# A nanobody against a chromo domain-containing protein, replacement by replacement

The surface covered by this nanobody had two parts: a strand near the target's N-terminus, and a loop leading into a helix near its C-terminus. The target was a chromo domain-containing protein from Herpotrichiellaceae, possibly a single domain of it. All structures and binding outcomes here were predicted computationally, and none was measured in an experiment.

Target sequence: MKQKTMQQIIPSNFIDKHKLEDFLSTTNDPSSFKVTRKLDKYHIQYFIVNGKPPRELSWEDVAMLKR

Starting nanobody: QGQLVESGGGLVQPGGSLRLSCADAGDFSISNTHAWYRQAPGKERELVARIYGDIFFAYADFVKGRFTISRDNAKSTLYLQMNSLKPEDTAMYYCARARGGGYGDSDYLYWGQGTRVTVSA

Backbone model:
Amino acid sequence: MKQKTMQQIIPSNFIDKHKLEDFLSTTNDPSSFKVTRKLDKYHIQYFIVNGKPPRELSWEDVAMLKR
Amino acid sequence: QGQLVESGGGLVQPGGSLRLSCADAGDFSISNTHAWYRQAPGKERELVARIYGDIFFAYADFVKGRFTISRDNAKSTLYLQMNSLKPEDTAMYYCARARGGGYGDSDYLYWGQGTRVTVSA
């Protein structure tokens, strides 16, 4: 069972979508997040999957992805 | 420290709008995270929205696009624009500040006294 929990919105500048999704997959089940690009931002929808809450990005994670 | 003062709460009909304000006289740096939390009677305090600087946002799912967090650096003021209000939004709303990313509830060490929002016909 898959339940929406929260959404994060981050700038898309200097962040490759594929790299972002790969990073999210290192700490989350791939079915627990969905990344959508809208204009100059990524919208990350998180889901609780099988009772496991997702691990959201920290600002430090975002900073590392820009490199 | 912790000189966070909320205002803008009140009584509003379902479908109505309110804009909450939070003046932060202590430390309104873009290197901090500011957030709105809410607590209804008998319920746990829950995150509504947070903003790190002016570029990193998070919203609880129950917001569903109805609320927008923002900041005015010149006025050292955090805002929550609340649209399409529902009775279940009735709660005390708190402004909070954390150093750094603020991604856990326990990271918020500075809290205002709250402003009450009541959504009732």

Residues belong to the nanobody unless marked as the target's, and numbering is sequential along each chain rather than by an antibody scheme.

In the starting design, the first baseline, CDR2 ran alongside the target strand. F57, Y59 and framework residue D61 made backbone hydrogen bonds with target I9, Q7 and T5, respectively. R50, Y52 and Y103 met the loop and helix, while F56 spanned both parts.

## 1. Y52F and D107A

Y52 in CDR2 rested against target W59, while D107 in CDR3 had no lasting contact. Replacing both left predicted affinity about the same, and the baseline stayed. F52 still met target W59, suggesting that the hydroxyl mattered little, and F56 picked up target L57.

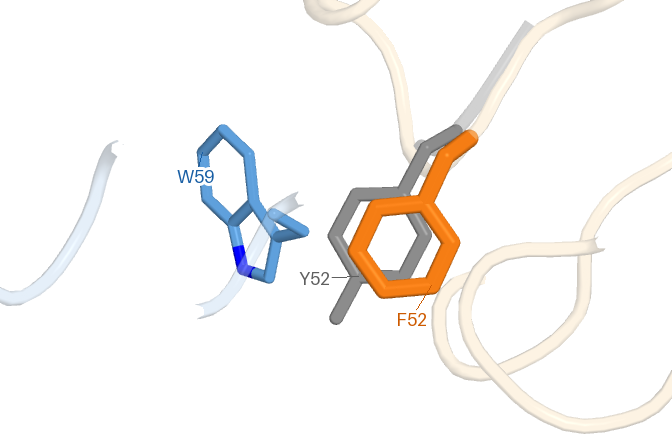
Y52F beside target W59, with the old side chain gray, the new one orange and the target blue. Throughout, dashed lines are the polar contacts of just the one model drawn; the text goes by what most predictions agree on, which may be fewer bonds.

## 2. F56E and Y59W

In CDR2, F56 lay among target Q8, I10, S58, W59 and V62, and the Y59 ring leaned on target I9. The mutant ranked worse and was dropped. It could not be placed reliably on the target. A charge in largely nonpolar surroundings may have been costly, but either replacement could have been responsible.

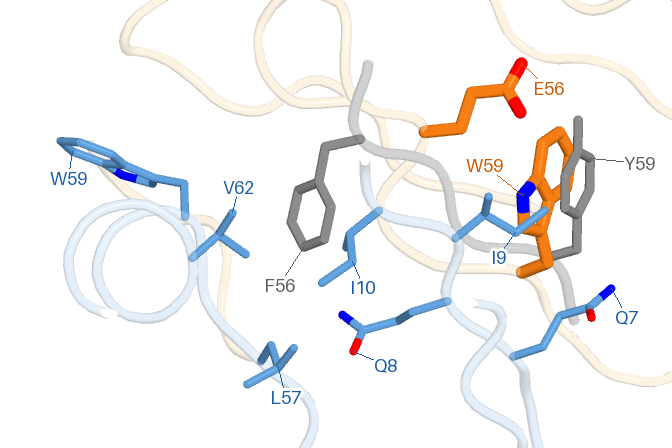
F56E and Y59W with target Q7 to I10, L57, W59 and V62.

## 3. Y59S

Serine removed the ring that covered target I9. The result was a large predicted loss, with no dependable binding geometry. Serine can still make backbone hydrogen bonds, so the missing side-chain packing was the likelier cause.

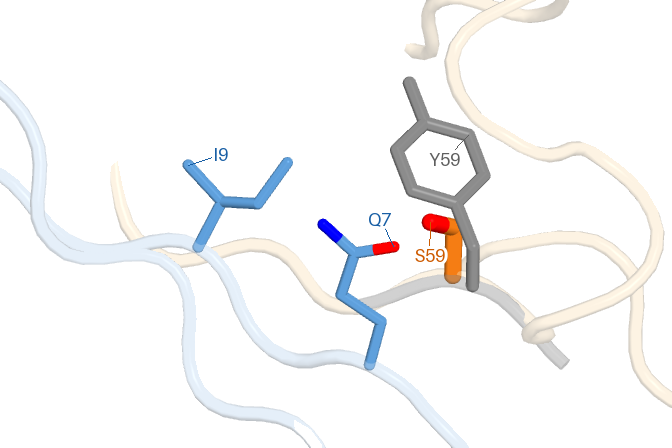
Y59S near target Q7 and I9.

## 4. R50W and Y59I

R50 in CDR2 formed a salt bridge with target E56, and Y59 lay along target Q7 and I9. This mutant was a far poorer predicted binder, and its placement was uncertain. It gave up both a charge pair and the tyrosine ring, whose costs could not be separated.

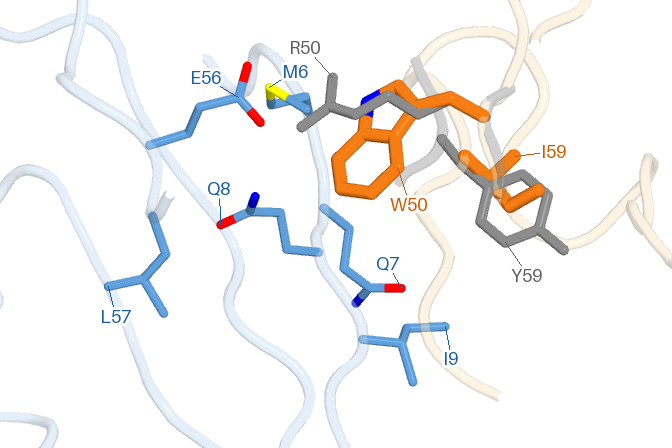
R50W and Y59I, laid onto the baseline's pose, with target M6 to I9, E56 and L57.

## 5. F56V and Y59L

Aliphatic side chains replaced two rings, one between the target's strand and helix and one on target I9. Predicted affinity was much lower. No trustworthy complex emerged, perhaps because one or both smaller side chains fitted the surface poorly.

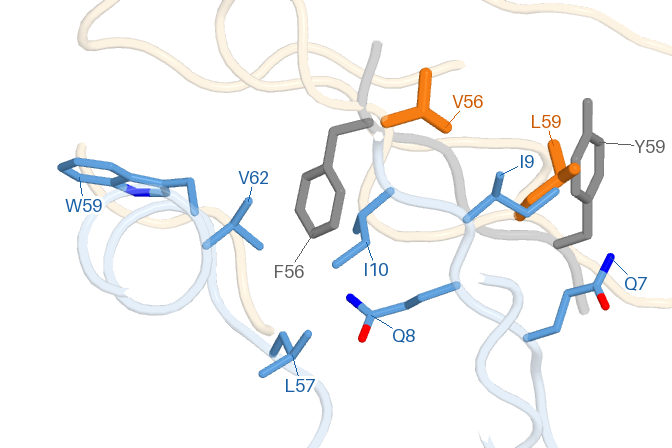
F56V and Y59L among target Q7 to I10, L57, W59 and V62.

## 6. F57T

F57 in CDR2 held target I9 through both a backbone hydrogen bond and packing. Threonine was expected to reduce affinity, and it left the binding mode unresolved. A short, partly polar side chain probably covered the isoleucine less well.

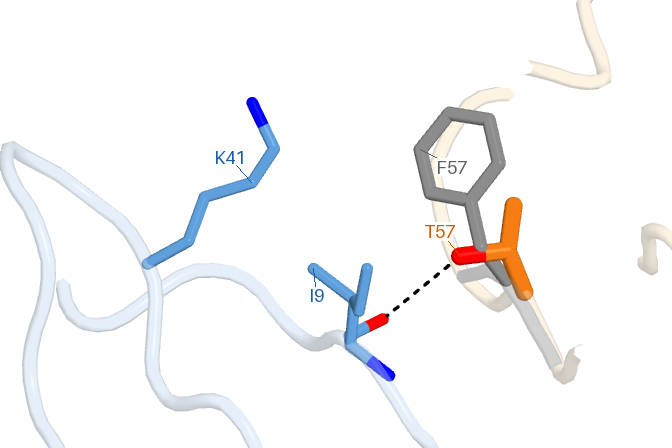
F57T with target I9 and K41.

## 7. R50Q and Y52R

These replacements moved a positive charge from position 50, paired with target E56, to position 52, where tyrosine touched target W59. The mutant ranked far worse, and its contacts could not be read reliably. The new arginine apparently did not make up for the lost salt bridge or ring, though neither change was isolated.

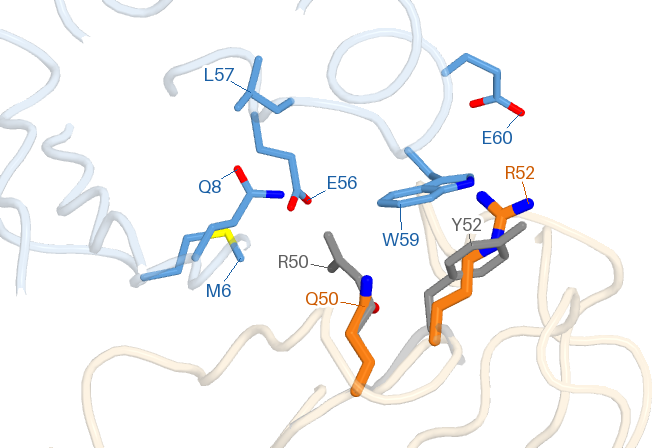
R50Q and Y52R, superimposed on the baseline's pose, near target residues including E56, W59 and E60.

## 8. A58Y

A58 in CDR2 only grazed target M6, Q7 and Q8. Tyrosine brought a large predicted loss and no settled interface. Its ring may have been too bulky so close to the paired backbones.

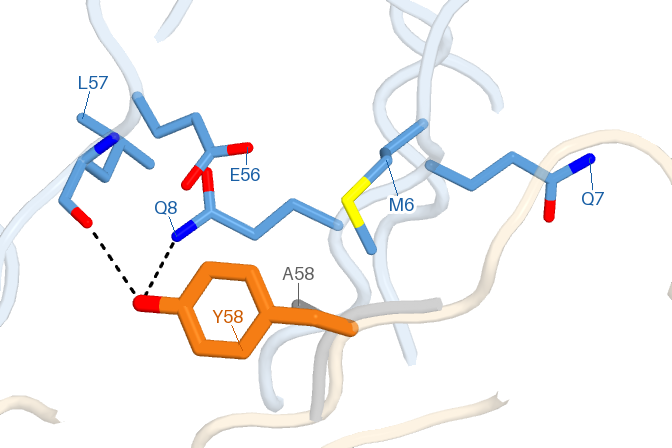
A58Y with target M6, Q7, Q8, E56 and L57.

## 9. Y59M

Methionine put a flexible, nonpolar chain where tyrosine had met target I9. Predicted affinity was far lower, and the nanobody had no well-defined position. Hydrophobicity alone seemed insufficient, pointing to tyrosine's flat shape or its hydroxyl.

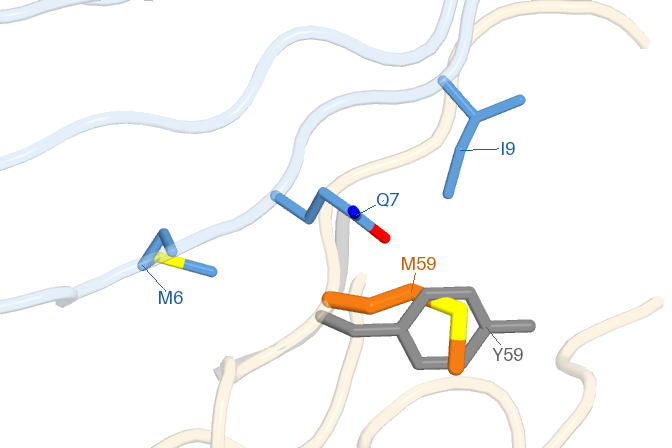
Y59M beside target M6, Q7 and I9.

## 10. L109R

L109 in CDR3 made no consistent contact with the target. The mutant ranked about level with the baseline and was not kept. Arginine also stayed out of the interface, which probably explained why its charge was tolerated.

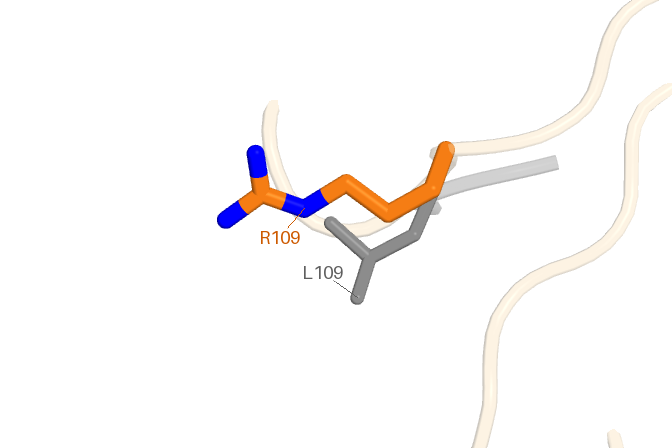
L109R, with no target residue near enough to draw.

## 11. Y59K

Lysine brought a long, positively charged chain to the tyrosine site beside target Q7 and I9. It made a poorer predicted binder, without a credible docked arrangement. Like methionine, it presumably could not stand in for the ring, though the contacts did not explain its smaller loss.

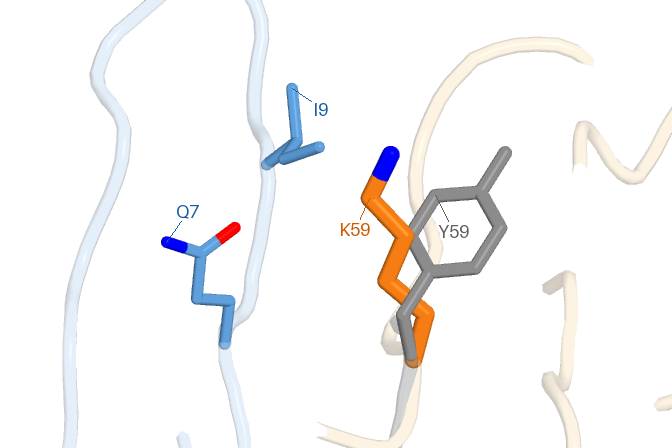
Y59K next to target Q7 and I9.

## 12. F56L

The baseline was still the starting design, with F56 touching target Q8, I10, S58, W59 and V62. Leucine gave a predicted gain, and this mutant became the baseline. L56 touched only target S58 and W59, so the contacts alone did not explain the gain. A smaller nonpolar residue may have let the surrounding interface sit more comfortably.

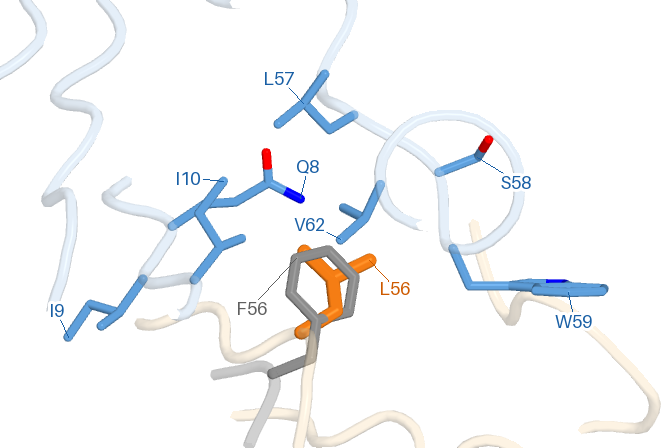
F56L among target Q8 to I10, L57 to W59, and V62.

## 13. F57N

Asparagine replaced the ring on target I9 with a small amide. The mutant ranked worse than the new baseline, and its orientation on the target was uncertain. Together with F57T, it suggested that this site needed a broad nonpolar surface.

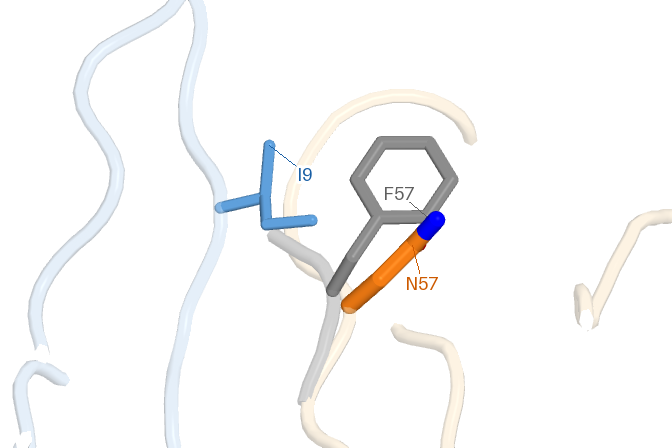
F57N beside target I9.

## 14. F57W

Tryptophan replaced the same ring on target I9 with a larger one. Predicted affinity was higher, and F57W joined F56L in the baseline. W57 kept the backbone bond and packing with target I9 and also reached target I10, P11 and K41. The wider indole probably helped by covering more of the strand surface.

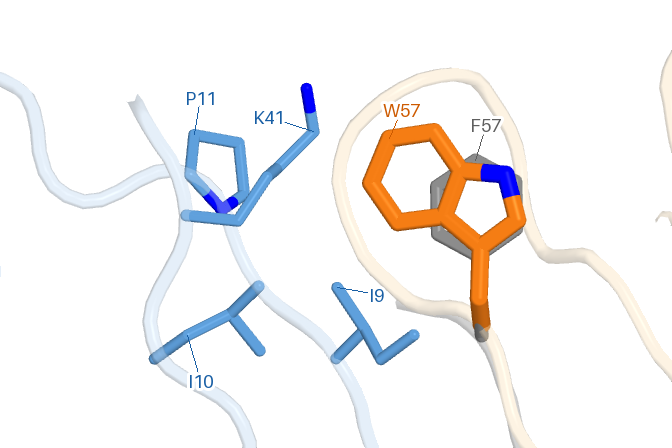
F57W with target I9, I10, P11 and K41.

## 15. A58T and Y103Q

A58 lightly brushed target M6, Q7 and Q8. In this baseline, Y103 in CDR3 lay against target S58 and hydrogen-bonded to the backbone of target W59. The pair of replacements was expected to enhance affinity greatly, and both were carried forward.

T58 nestled against target M6 and Q8 and hydrogen-bonded to the latter. Q103 contacted target E56 and S58 and hydrogen-bonded to the backbone of target L57. Threonine plausibly filled a small gap, while glutamine's flexible amide may have suited the loop. Neither was tried alone, so the credit could not be divided.

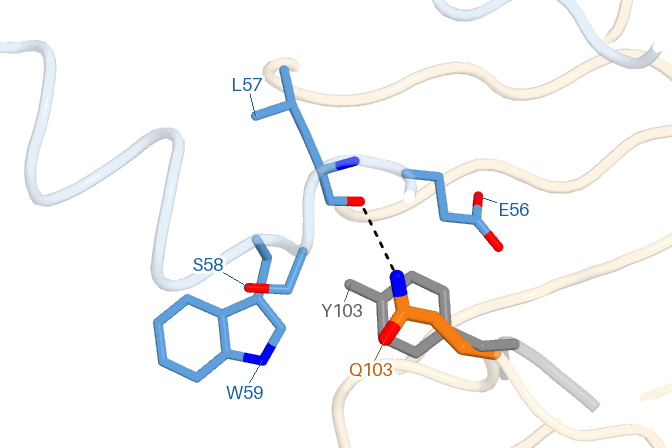
Y103Q with target E56, L57, S58 and W59.

## 16. T58Y

T58 touched target M6 and Q8, with a hydrogen bond to the glutamine. With tyrosine, predicted affinity was lower, so threonine stayed. Y58 touched target M6 and E56 but lost target Q8, while the nanobody's W57 gained contact with target I10. The lost bond may have mattered, and, as with A58Y, the ring seemed too large for the site.

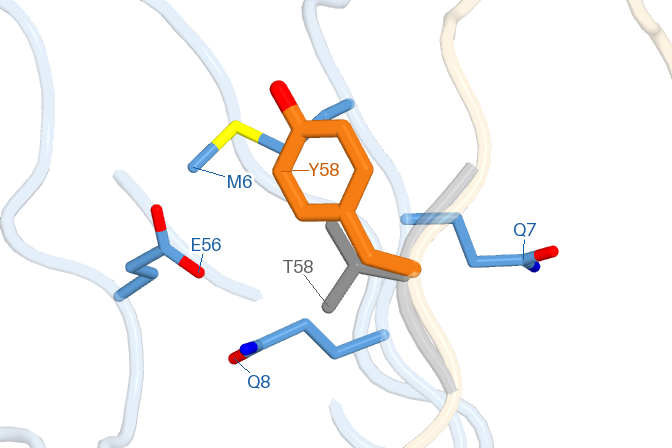
T58Y near target M6, Q7, Q8 and E56.

## 17. Y59T

Y59 still paired with the backbone of target Q7 and covered target I9. Threonine produced a predicted loss and was not adopted. The backbone bond survived, and D61 regained its own with target T5, but position 59 no longer touched target I9. Backbone pairing apparently could not compensate for that packing.

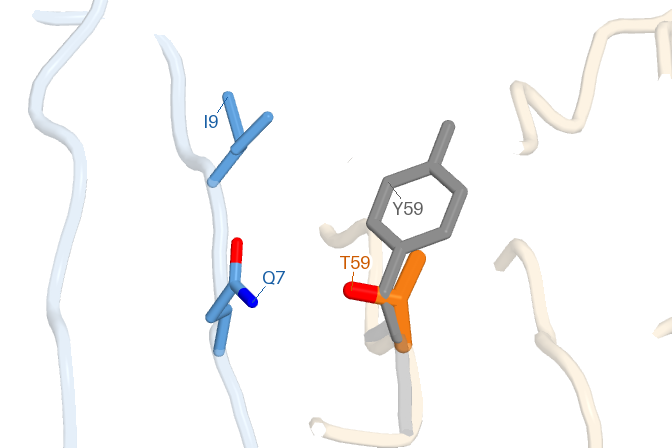
Y59T with target Q7 and I9.

## The resulting design and what the target wants

The best design carried F56L, F57W, A58T and Y103Q. It ranked far better than the start, and its interface was predicted with confidence.

Final nanobody: QGQLVESGGGLVQPGGSLRLSCADAGDFSISNTHAWYRQAPGKERELVARIYGDILWTYADFVKGRFTISRDNAKSTLYLQMNSLKPEDTAMYYCARARGGGQGDSDYLYWGQGTRVTVSA

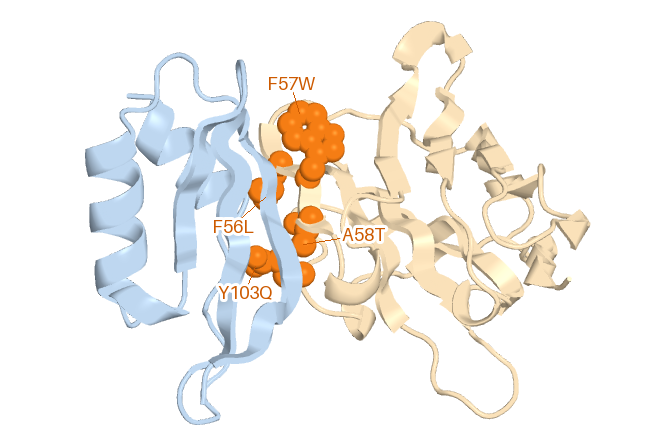
The final complex, with the target pale blue, the nanobody pale orange and the side chains that differ from the start as orange spheres.

The predictions favored a CDR2 that paired with the target strand through the backbones of positions 57 and 59 and covered it with aromatic side chains. Tryptophan did best at 57, and tyrosine was never bettered at 59. Leucine was preferred to phenylalanine at 56, where it finally met target Q8, S58 and W59. Threonine at 58 and glutamine at 103 were favored as a pair, hydrogen-bonding to the strand and loop.

Around this core, R50 kept its salt bridge with target E56, Y52 rested on target W59, I55 on target V62, and D61 on target K4 and T5, though none was tested alone. The predictions argued against small polar residues at 57, a bulky ring at 58 and giving up tyrosine at 59. More tentatively, because the evidence came from double mutants, they also disfavored a negative charge at 56 and the loss of arginine at 50.